The starting design was a 74-residue minibinder against a Brassicaceae protein of the pollen Ole e 1 allergen and extensin family, or possibly one domain of it. All structures and outcomes here were computed, and none comes from an assay.

Target: MLKPNVFLLYMFLIIASLYSISHSLSLLGFQINIRGIVRCSLTGDPNAPPVSGSVVNLVCANETTNLSGVLTDPTGAFNFTLKFSDTLLYDPSYCVVEANLPAGNCSLSPPNGTLTATVKLVNVFVTSALVTLNCITGPFVQN

Starting binder: QLIEIRVPDPLNQKTLVRTIAAILRLFSRLGLARPGTTIRVRLISEEDPRDSIDLRITFSEDEDGDPVYRIDIL

Predicted complex (target, then binder):
């Protein structure tokens, strides 16, 4: 009988922790950082030149929201920082990032005027008061 | 040390965030979260054991001595 009480304790703690996830998340603040680079390509070419001055918007789930537009900097980079108290609507897996083209020195014009990129979680940083989700975008591609 | 945990859908980012929170609470309550230590966790899909994701959890402290966790998705 190899460690049945340790196994039962482990299973209990896993189950209890799963029920506690939503309560812990309710008691902590959430912050999402989303970073990426917009490039002058319709196909996500990582070697394409960056696009400065593109308006970038975050669009999430079935609850589309045009959160404050952010401009790409001279390196084509942008950063969203979002704070949530407790909502599943801001799960990064249900969000995309839209970048407007043409912009800056990029004359490409996608059919819908935007490129889109998915959001991937890279790491999580947890303190006693805040959970930070650090995300990057995938390549920006036409719709 | 590698800890393996079976979960319903480890590749879903929403489930992953919830699982990470549960793991951190568990390790904190068990006193396993000592500053300067690193624990590897493998989340294995209950539906398909070939689907898995590896986490590296690093424990540290902030300036006030409160615990800080960094979870890297490998």
């Amino acid at each position: 009988m190899l460690k049945p009480n340790v196994f039962l304790l482990y299973m209990f703690l896993i189950i209890a922790s799963l029920y506690s996830i939503s309560h812990s998340l309710s008691l902590l603040g959430f912050q999402i950082n989303i970073r990426g680079i917009v490039r002058c390509s319709l196909t996500g070419d990582p070697n394409a030149p960056p696009v400065s001055g593109s308006v970038v918007n975050l669009v999430c789930a079935n609850e589309t929201t045009n959160l404050s537009g952010v401009l790409t900097d001279p390196t084509g980079a942008f950063n969203f920082t979002l704070k949530f108290s407790d909502t599943l609507l801001y799960d990064p897996s249900y969000c995309v990032v839209e970048a407007n083209l043409p912009a800056g020195n990029c004359s490409l014009s996608p059919p819908n005027g935007t490129l889109t990129a998915t959001v991937k979680l890279v790491n999580v940083f947890v303190t006693s008061a805040l959970v930070t989700l650090n995300c990057i975008t995938g390549p920006f591609v036409q719709n | 040390q590698l800890i393996e945990i079976r979960v319903p859908d480890p590749l879903n980012q929403k489930t992953l965030v919830r699982t990470i929170a549960a793991i951190l609470r568990l390790f904190s309550r068990l006193g396993l979260a000592r500053p300067g230590t690193t624990i590897r966790v493998r989340l294995i899909s209950e539906e398909d054991p070939r689907d898995s994701i590896d986490l590296r959890i690093t424990f540290s402290e902030d300036e006030d001595g409160d615990p800080v966790y960094r979870i890297d998705i490998l």

The binder's fourth strand lay alongside a target strand, with Tyr69, Ile71 and Val73's predecessor Ile73 forming backbone hydrogen bonds to target Val126, Val124 and Val122, respectively. In the binder's first helix, Gln13 hydrogen-bonded to the backbone of target Val119 and Leu121, while Lys14, Val17 and Leu24 rested against target Asp91, Leu133 and Val126. Each mutant was made from, and compared with, the incumbent, the best design up to that point.

## Mutant 1: R25P/I73V

R25P/I73V gave a predicted gain and became the incumbent. In the helix, Arg25 had grazed target Ser20, whereas Pro25 lay against target Ile21. Val73 kept isoleucine's strand pairing and its contacts with target Leu121 and Val122. Neither swap was tried alone, so the credit could not be assigned.

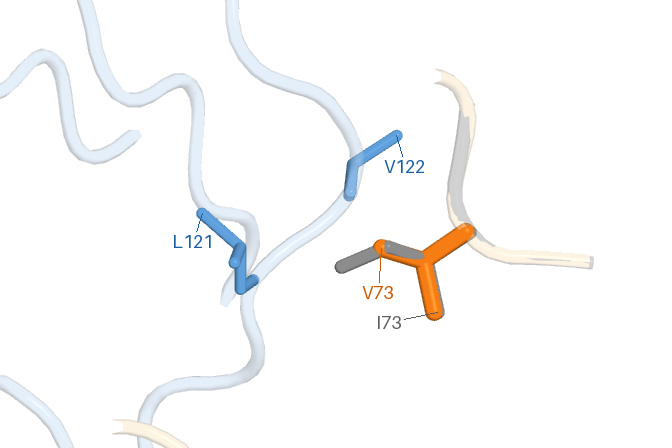
I73V beside target Leu121 and Val122, with the old side chain gray, the new one orange and target residues blue. These views use one predicted model apiece and draw its polar contacts as dashes; the description keeps to bonds found in a majority of the models.

## Mutant 2: R70Q

R70Q left the prediction essentially unchanged and was not kept. Both side chains rested on target Phe125, suggesting that this strand contact did not need a positive charge.

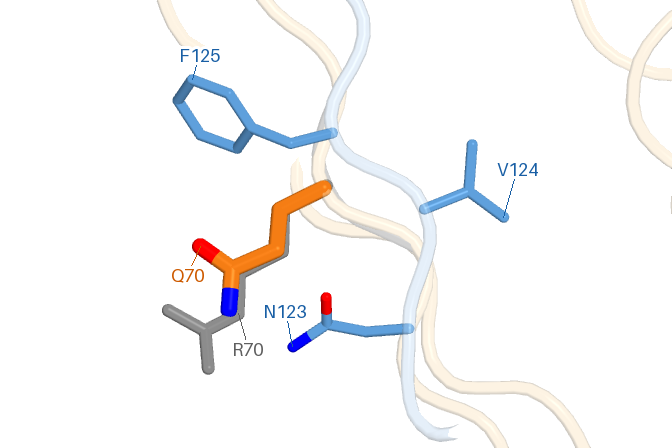
R70Q with target Asn123, Val124 and Phe125.

## Mutant 3: N12T

A predicted loss followed N12T. Asn12, in the loop before the helix, had no consistent target partner, and the mutant could not be placed reliably. The contacts offered no explanation.

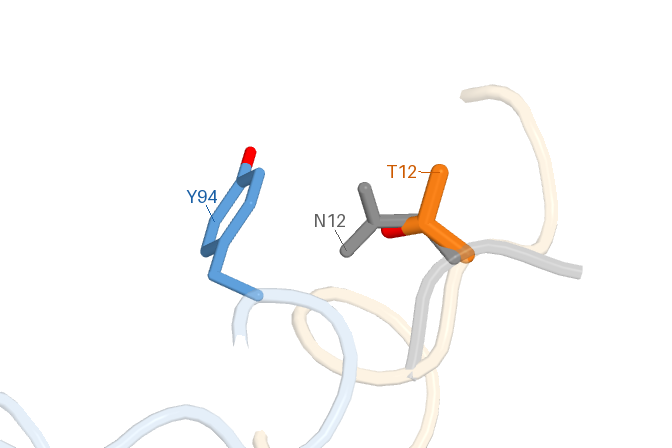
N12T laid onto the earlier design's pose, near target Tyr94.

## Mutant 4: K14M

With K14M, the predicted outcome was level, and the incumbent stayed. Methionine retained lysine's contact with target Asp91 and reached target Phe7 as the binder moved. The added nonpolar contact may have offset the removal of a positive charge near the aspartate.

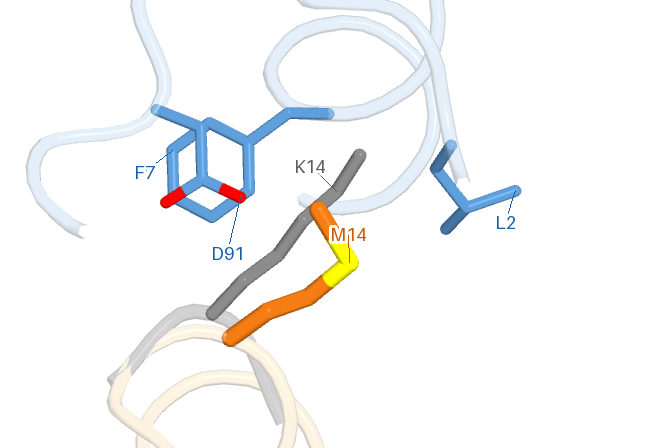
K14M with target Leu2, Phe7 and Asp91.

## Mutant 5: L26E/R70Q

L26E/R70Q produced a predicted gain, and both swaps were carried forward. The binder repositioned, but Gln70 still met target Phe125, and neither leucine nor glutamate at helix position 26 made a lasting contact. Since R70Q alone had been neutral, the benefit probably came from L26E or the combination. Glutamate may have suited an exposed site better than leucine.

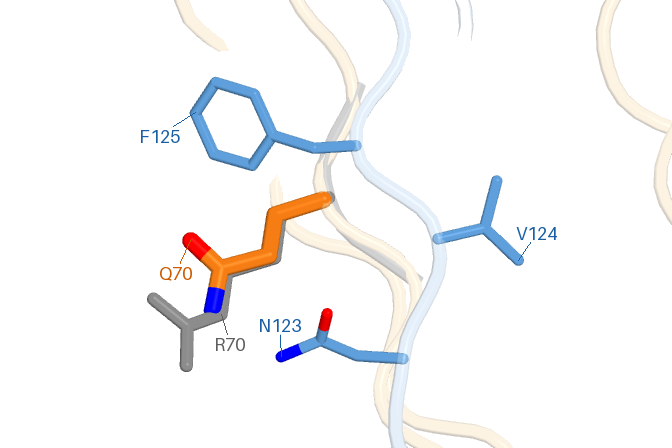
R70Q alongside target Asn123, Val124 and Phe125.

## Mutant 6: N12T

On this incumbent, N12T registered a predicted loss. Asn12 had brushed target Asp91, while the shorter threonine found no regular partner. So faint a contact was at most a partial explanation.

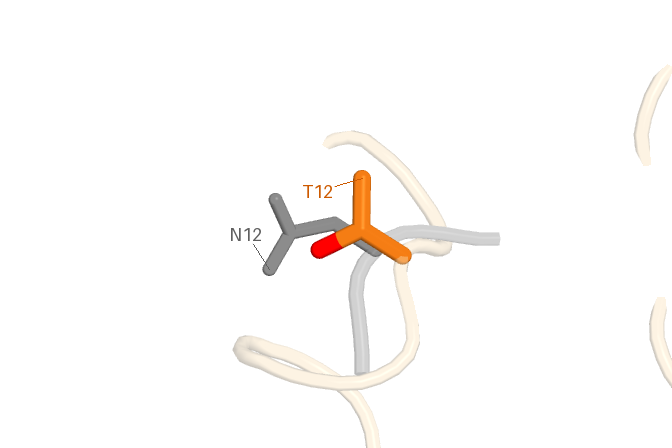
N12T, with no target residue close enough to draw.

## Mutant 7: I20F/Y69F

I20F/Y69F caused a large predicted loss. Ile20 in the helix had just reached target Val124, and Tyr69 had paired with and leaned on target Val126. The mutant had no dependable placement. Extra bulk at 20 or the missing hydroxyl at 69 could have been responsible.

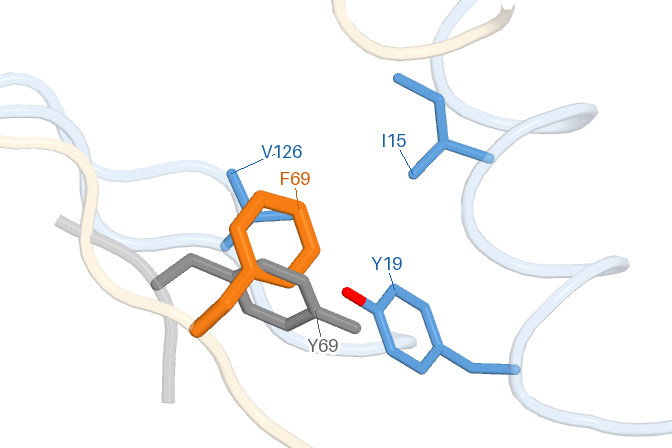
Y69F with target Ile15, Tyr19 and Val126.

## Mutant 8: I71H

The result of I71H was a large predicted loss. Ile71 had engaged target Val124 through both backbone and side chain, whereas with histidine the docking was uncertain. A polar ring was probably a poor substitute for a branched aliphatic group in this hydrophobic strand pairing.

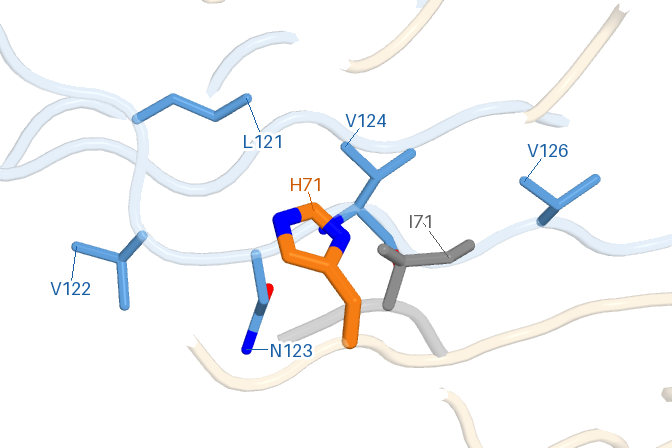
I71H laid onto the earlier design's pose, beside target Leu121 through Val124 and Val126.

## Mutant 9: A22M

A22M brought a predicted loss. Ala22 in the helix had no persistent partner, while methionine reached target Met11 and the binder settled differently. The new contact may not have been worth that rearrangement.

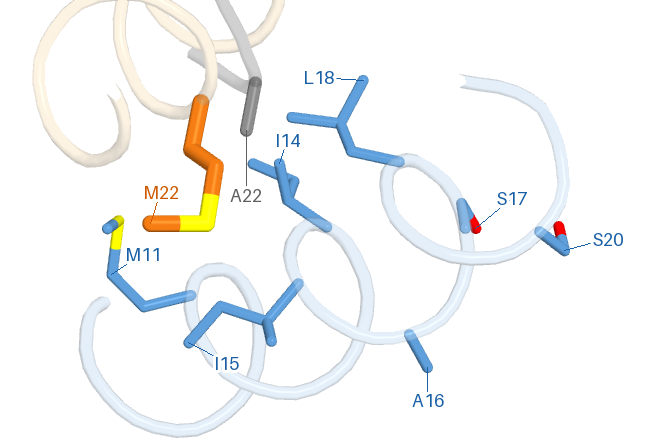
A22M near target Met11, Ile14, Ile15 and Leu18.

## Mutant 10: A21W/P67W

Together, A21W/P67W amounted to a predicted loss. Ala21 had touched target Leu25, but Trp21 lay against target Val126 and Val131 in an altered pose. On the strand, Trp67 skimmed target Val126 and Thr127 as proline had, without reaching Ser128. One or both bulky rings may have displaced the binder.

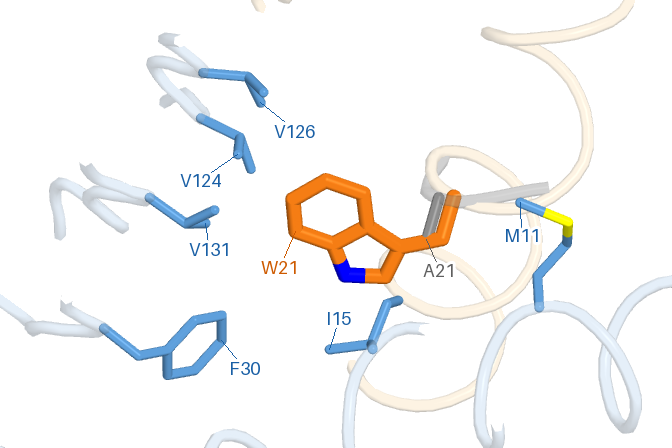
A21W with target residues including Phe30, Val124, Val126 and Val131.

## Mutant 11: K14S

K14S made no appreciable predicted difference and was set aside. Where lysine had leaned on target Asp91, serine hydrogen-bonded to it, and its backbone bonded to target Ser93 as the binder adjusted. These bonds may simply have compensated for the lost charge and length.

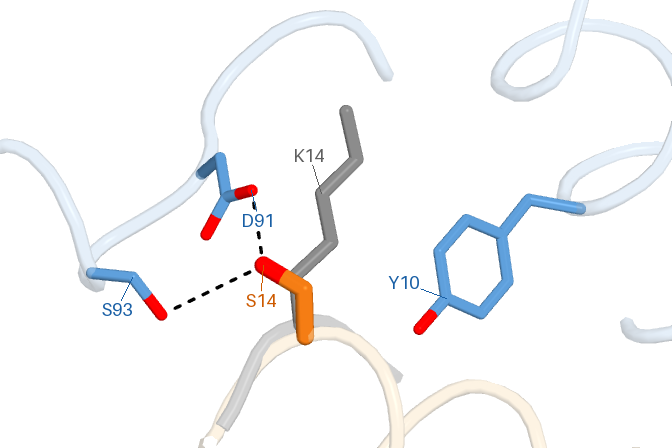
K14S with target Tyr10, Asp91 and Ser93.

## Mutant 12: I71Y

For I71Y, the predicted loss was large. Isoleucine's pairing and packing with target Val124 gave way to a complex that could not be modelled with confidence. Taken with histidine, this suggested that the site accommodated rings poorly, at least those bearing polar groups.

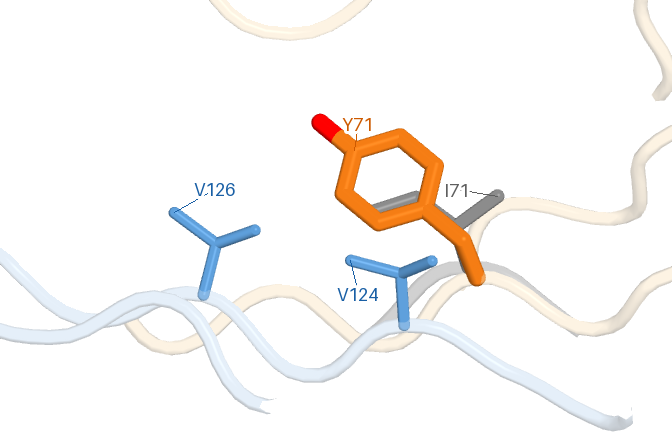
I71Y beside target Val124 and Val126.

## Mutant 13: Q13I

Q13I yielded a predicted gain and took over as incumbent. Gln13 had contacted target Ser93 and Lys120 and hydrogen-bonded to the backbone of Val119 and Leu121. Isoleucine instead nestled against target Asp91, Pro92 and Leu121, and the accompanying movement brought binder Val17 onto target Phe30. Nonpolar packing between the target's loop and strand apparently outweighed the surrendered hydrogen bonds.

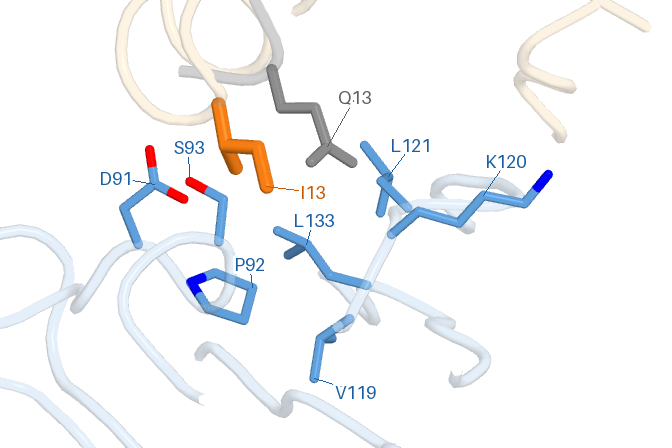
Q13I among target residues including Asp91, Pro92, Ser93 and Leu121.

## Mutant 14: K14M

In this background, K14M led to a predicted loss. Lys14 had only grazed target Leu89. Methionine contacted target Leu88 and Asp91, the binder moved, and its Asn12 gained a hydrogen bond to Asp91. These added contacts did not explain the decline, and the earlier neutral result suggested that the effect depended on context.

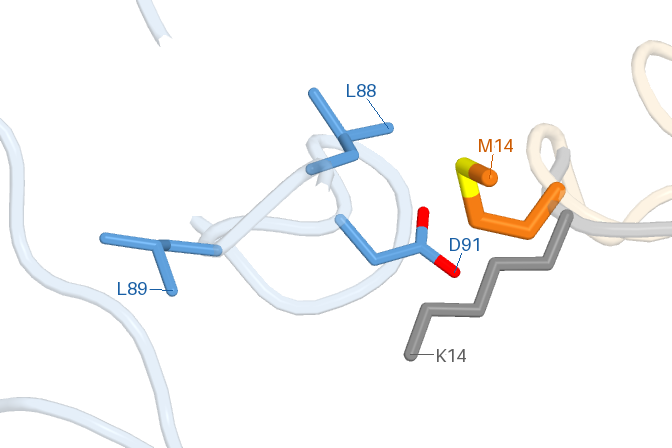
K14M with target Leu88, Leu89 and Asp91.

## Mutant 15: I13N

A large predicted loss came with I13N. Asparagine stayed against target Asp91 and Leu121 and hydrogen-bonded to the former, but isoleucine's contact with Pro92 disappeared. In the changed pose, binder Val17 also left target Phe30. Like the comparison with glutamine, this pointed to a preference for hydrocarbon over an amide.

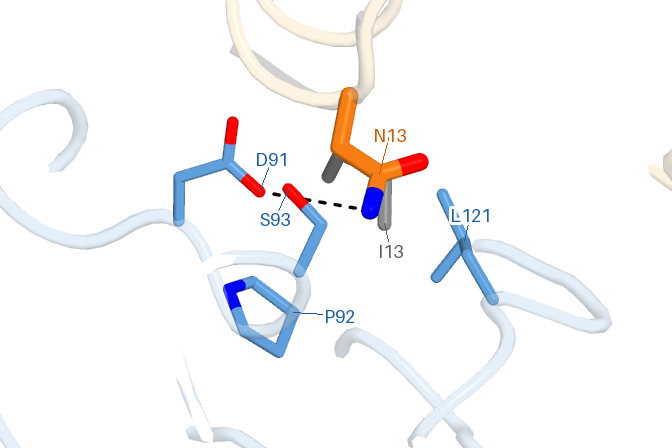
I13N with target Asp91, Pro92, Ser93 and Leu121.

## Mutant 16: N12T

Here N12T delivered a predicted gain and was adopted. Asn12 had only skimmed target Asp91, but threonine hydrogen-bonded to it and fitted against target Ser93 and Tyr94. As the binder resettled, Ile13 gained a backbone hydrogen bond to Ser93, and Lys14 met target Leu88 and bonded to its backbone. Ile13's packing against Asp91 and Ala21's against target Leu25 were lost.

This incumbent differed from that of mutant 6 only by Q13I, so isoleucine probably positioned the loop where threonine could be useful.

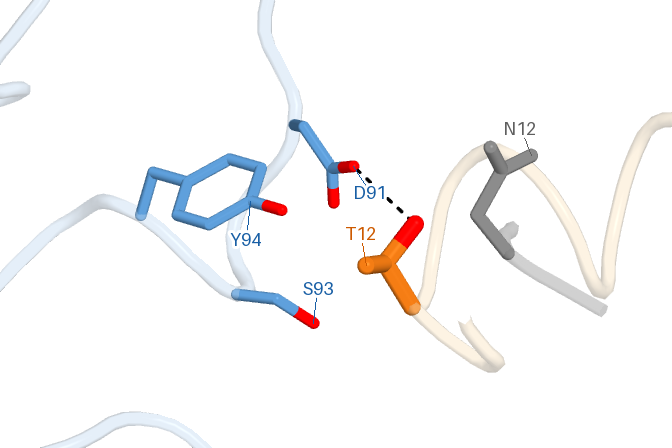
N12T with target Asp91, Ser93 and Tyr94.

## Mutant 17: E26V

E26V resulted in a predicted loss. Neither residue held a target contact, but binder Lys14 lost its hydrogen bond to the backbone of target Leu88. The effect seemed indirect, perhaps because glutamate favors helices and exposed sites more than valine does.

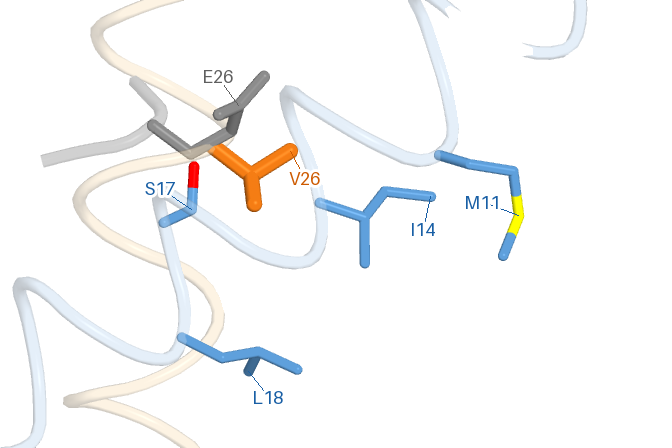
E26V near target Met11, Ile14, Ser17 and Leu18.

## The final design and the target's preferences

Mutant 16 was the best design overall, a large predicted gain over the start with a confidently modelled interface. It carried N12T/Q13I/R25P/L26E/R70Q/I73V.

Final binder: QLIEIRVPDPLTIKTLVRTIAAILPEFSRLGLARPGTTIRVRLISEEDPRDSIDLRITFSEDEDGDPVYQIDVL

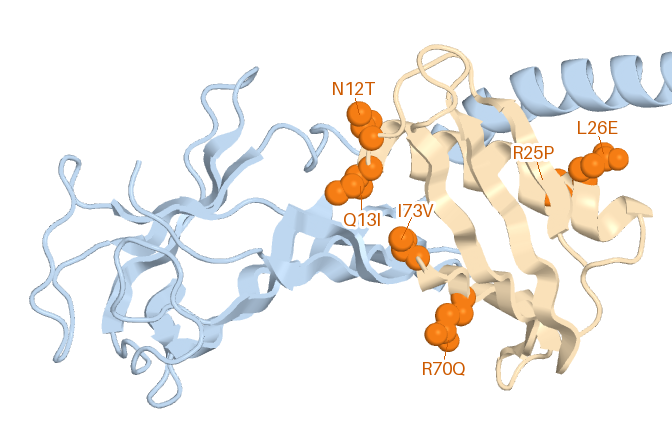
The final complex, with the target pale blue, the binder pale orange and side chains that differ from the start as orange spheres.

The predictions favored a binder that held both the target's strand and its neighboring loop. Binder Tyr69, Ile71 and Val73 paired with target Val126, Val124 and Val122, with branched aliphatic side chains suiting 71 and 73. Either glutamine or arginine served at 70, against target Phe125. Binder Val17 and Leu24 supplied hydrophobic contacts with target Leu133 and Val126.

At the loop, the predictions favored nonpolar Ile13 against target Pro92 and Leu121, and Thr12 bonding to target Asp91 only once Ile13 was present. Position 14 was more tolerant, though neither methionine nor serine improved on lysine. Away from the contacts, glutamate was preferred to valine at 26.

The changes most disfavored in the predictions were histidine or tyrosine at 71, asparagine at 13 and the I20F/Y69F pair. Added bulk through A22M or A21W/P67W was also best avoided, even though it created new contacts.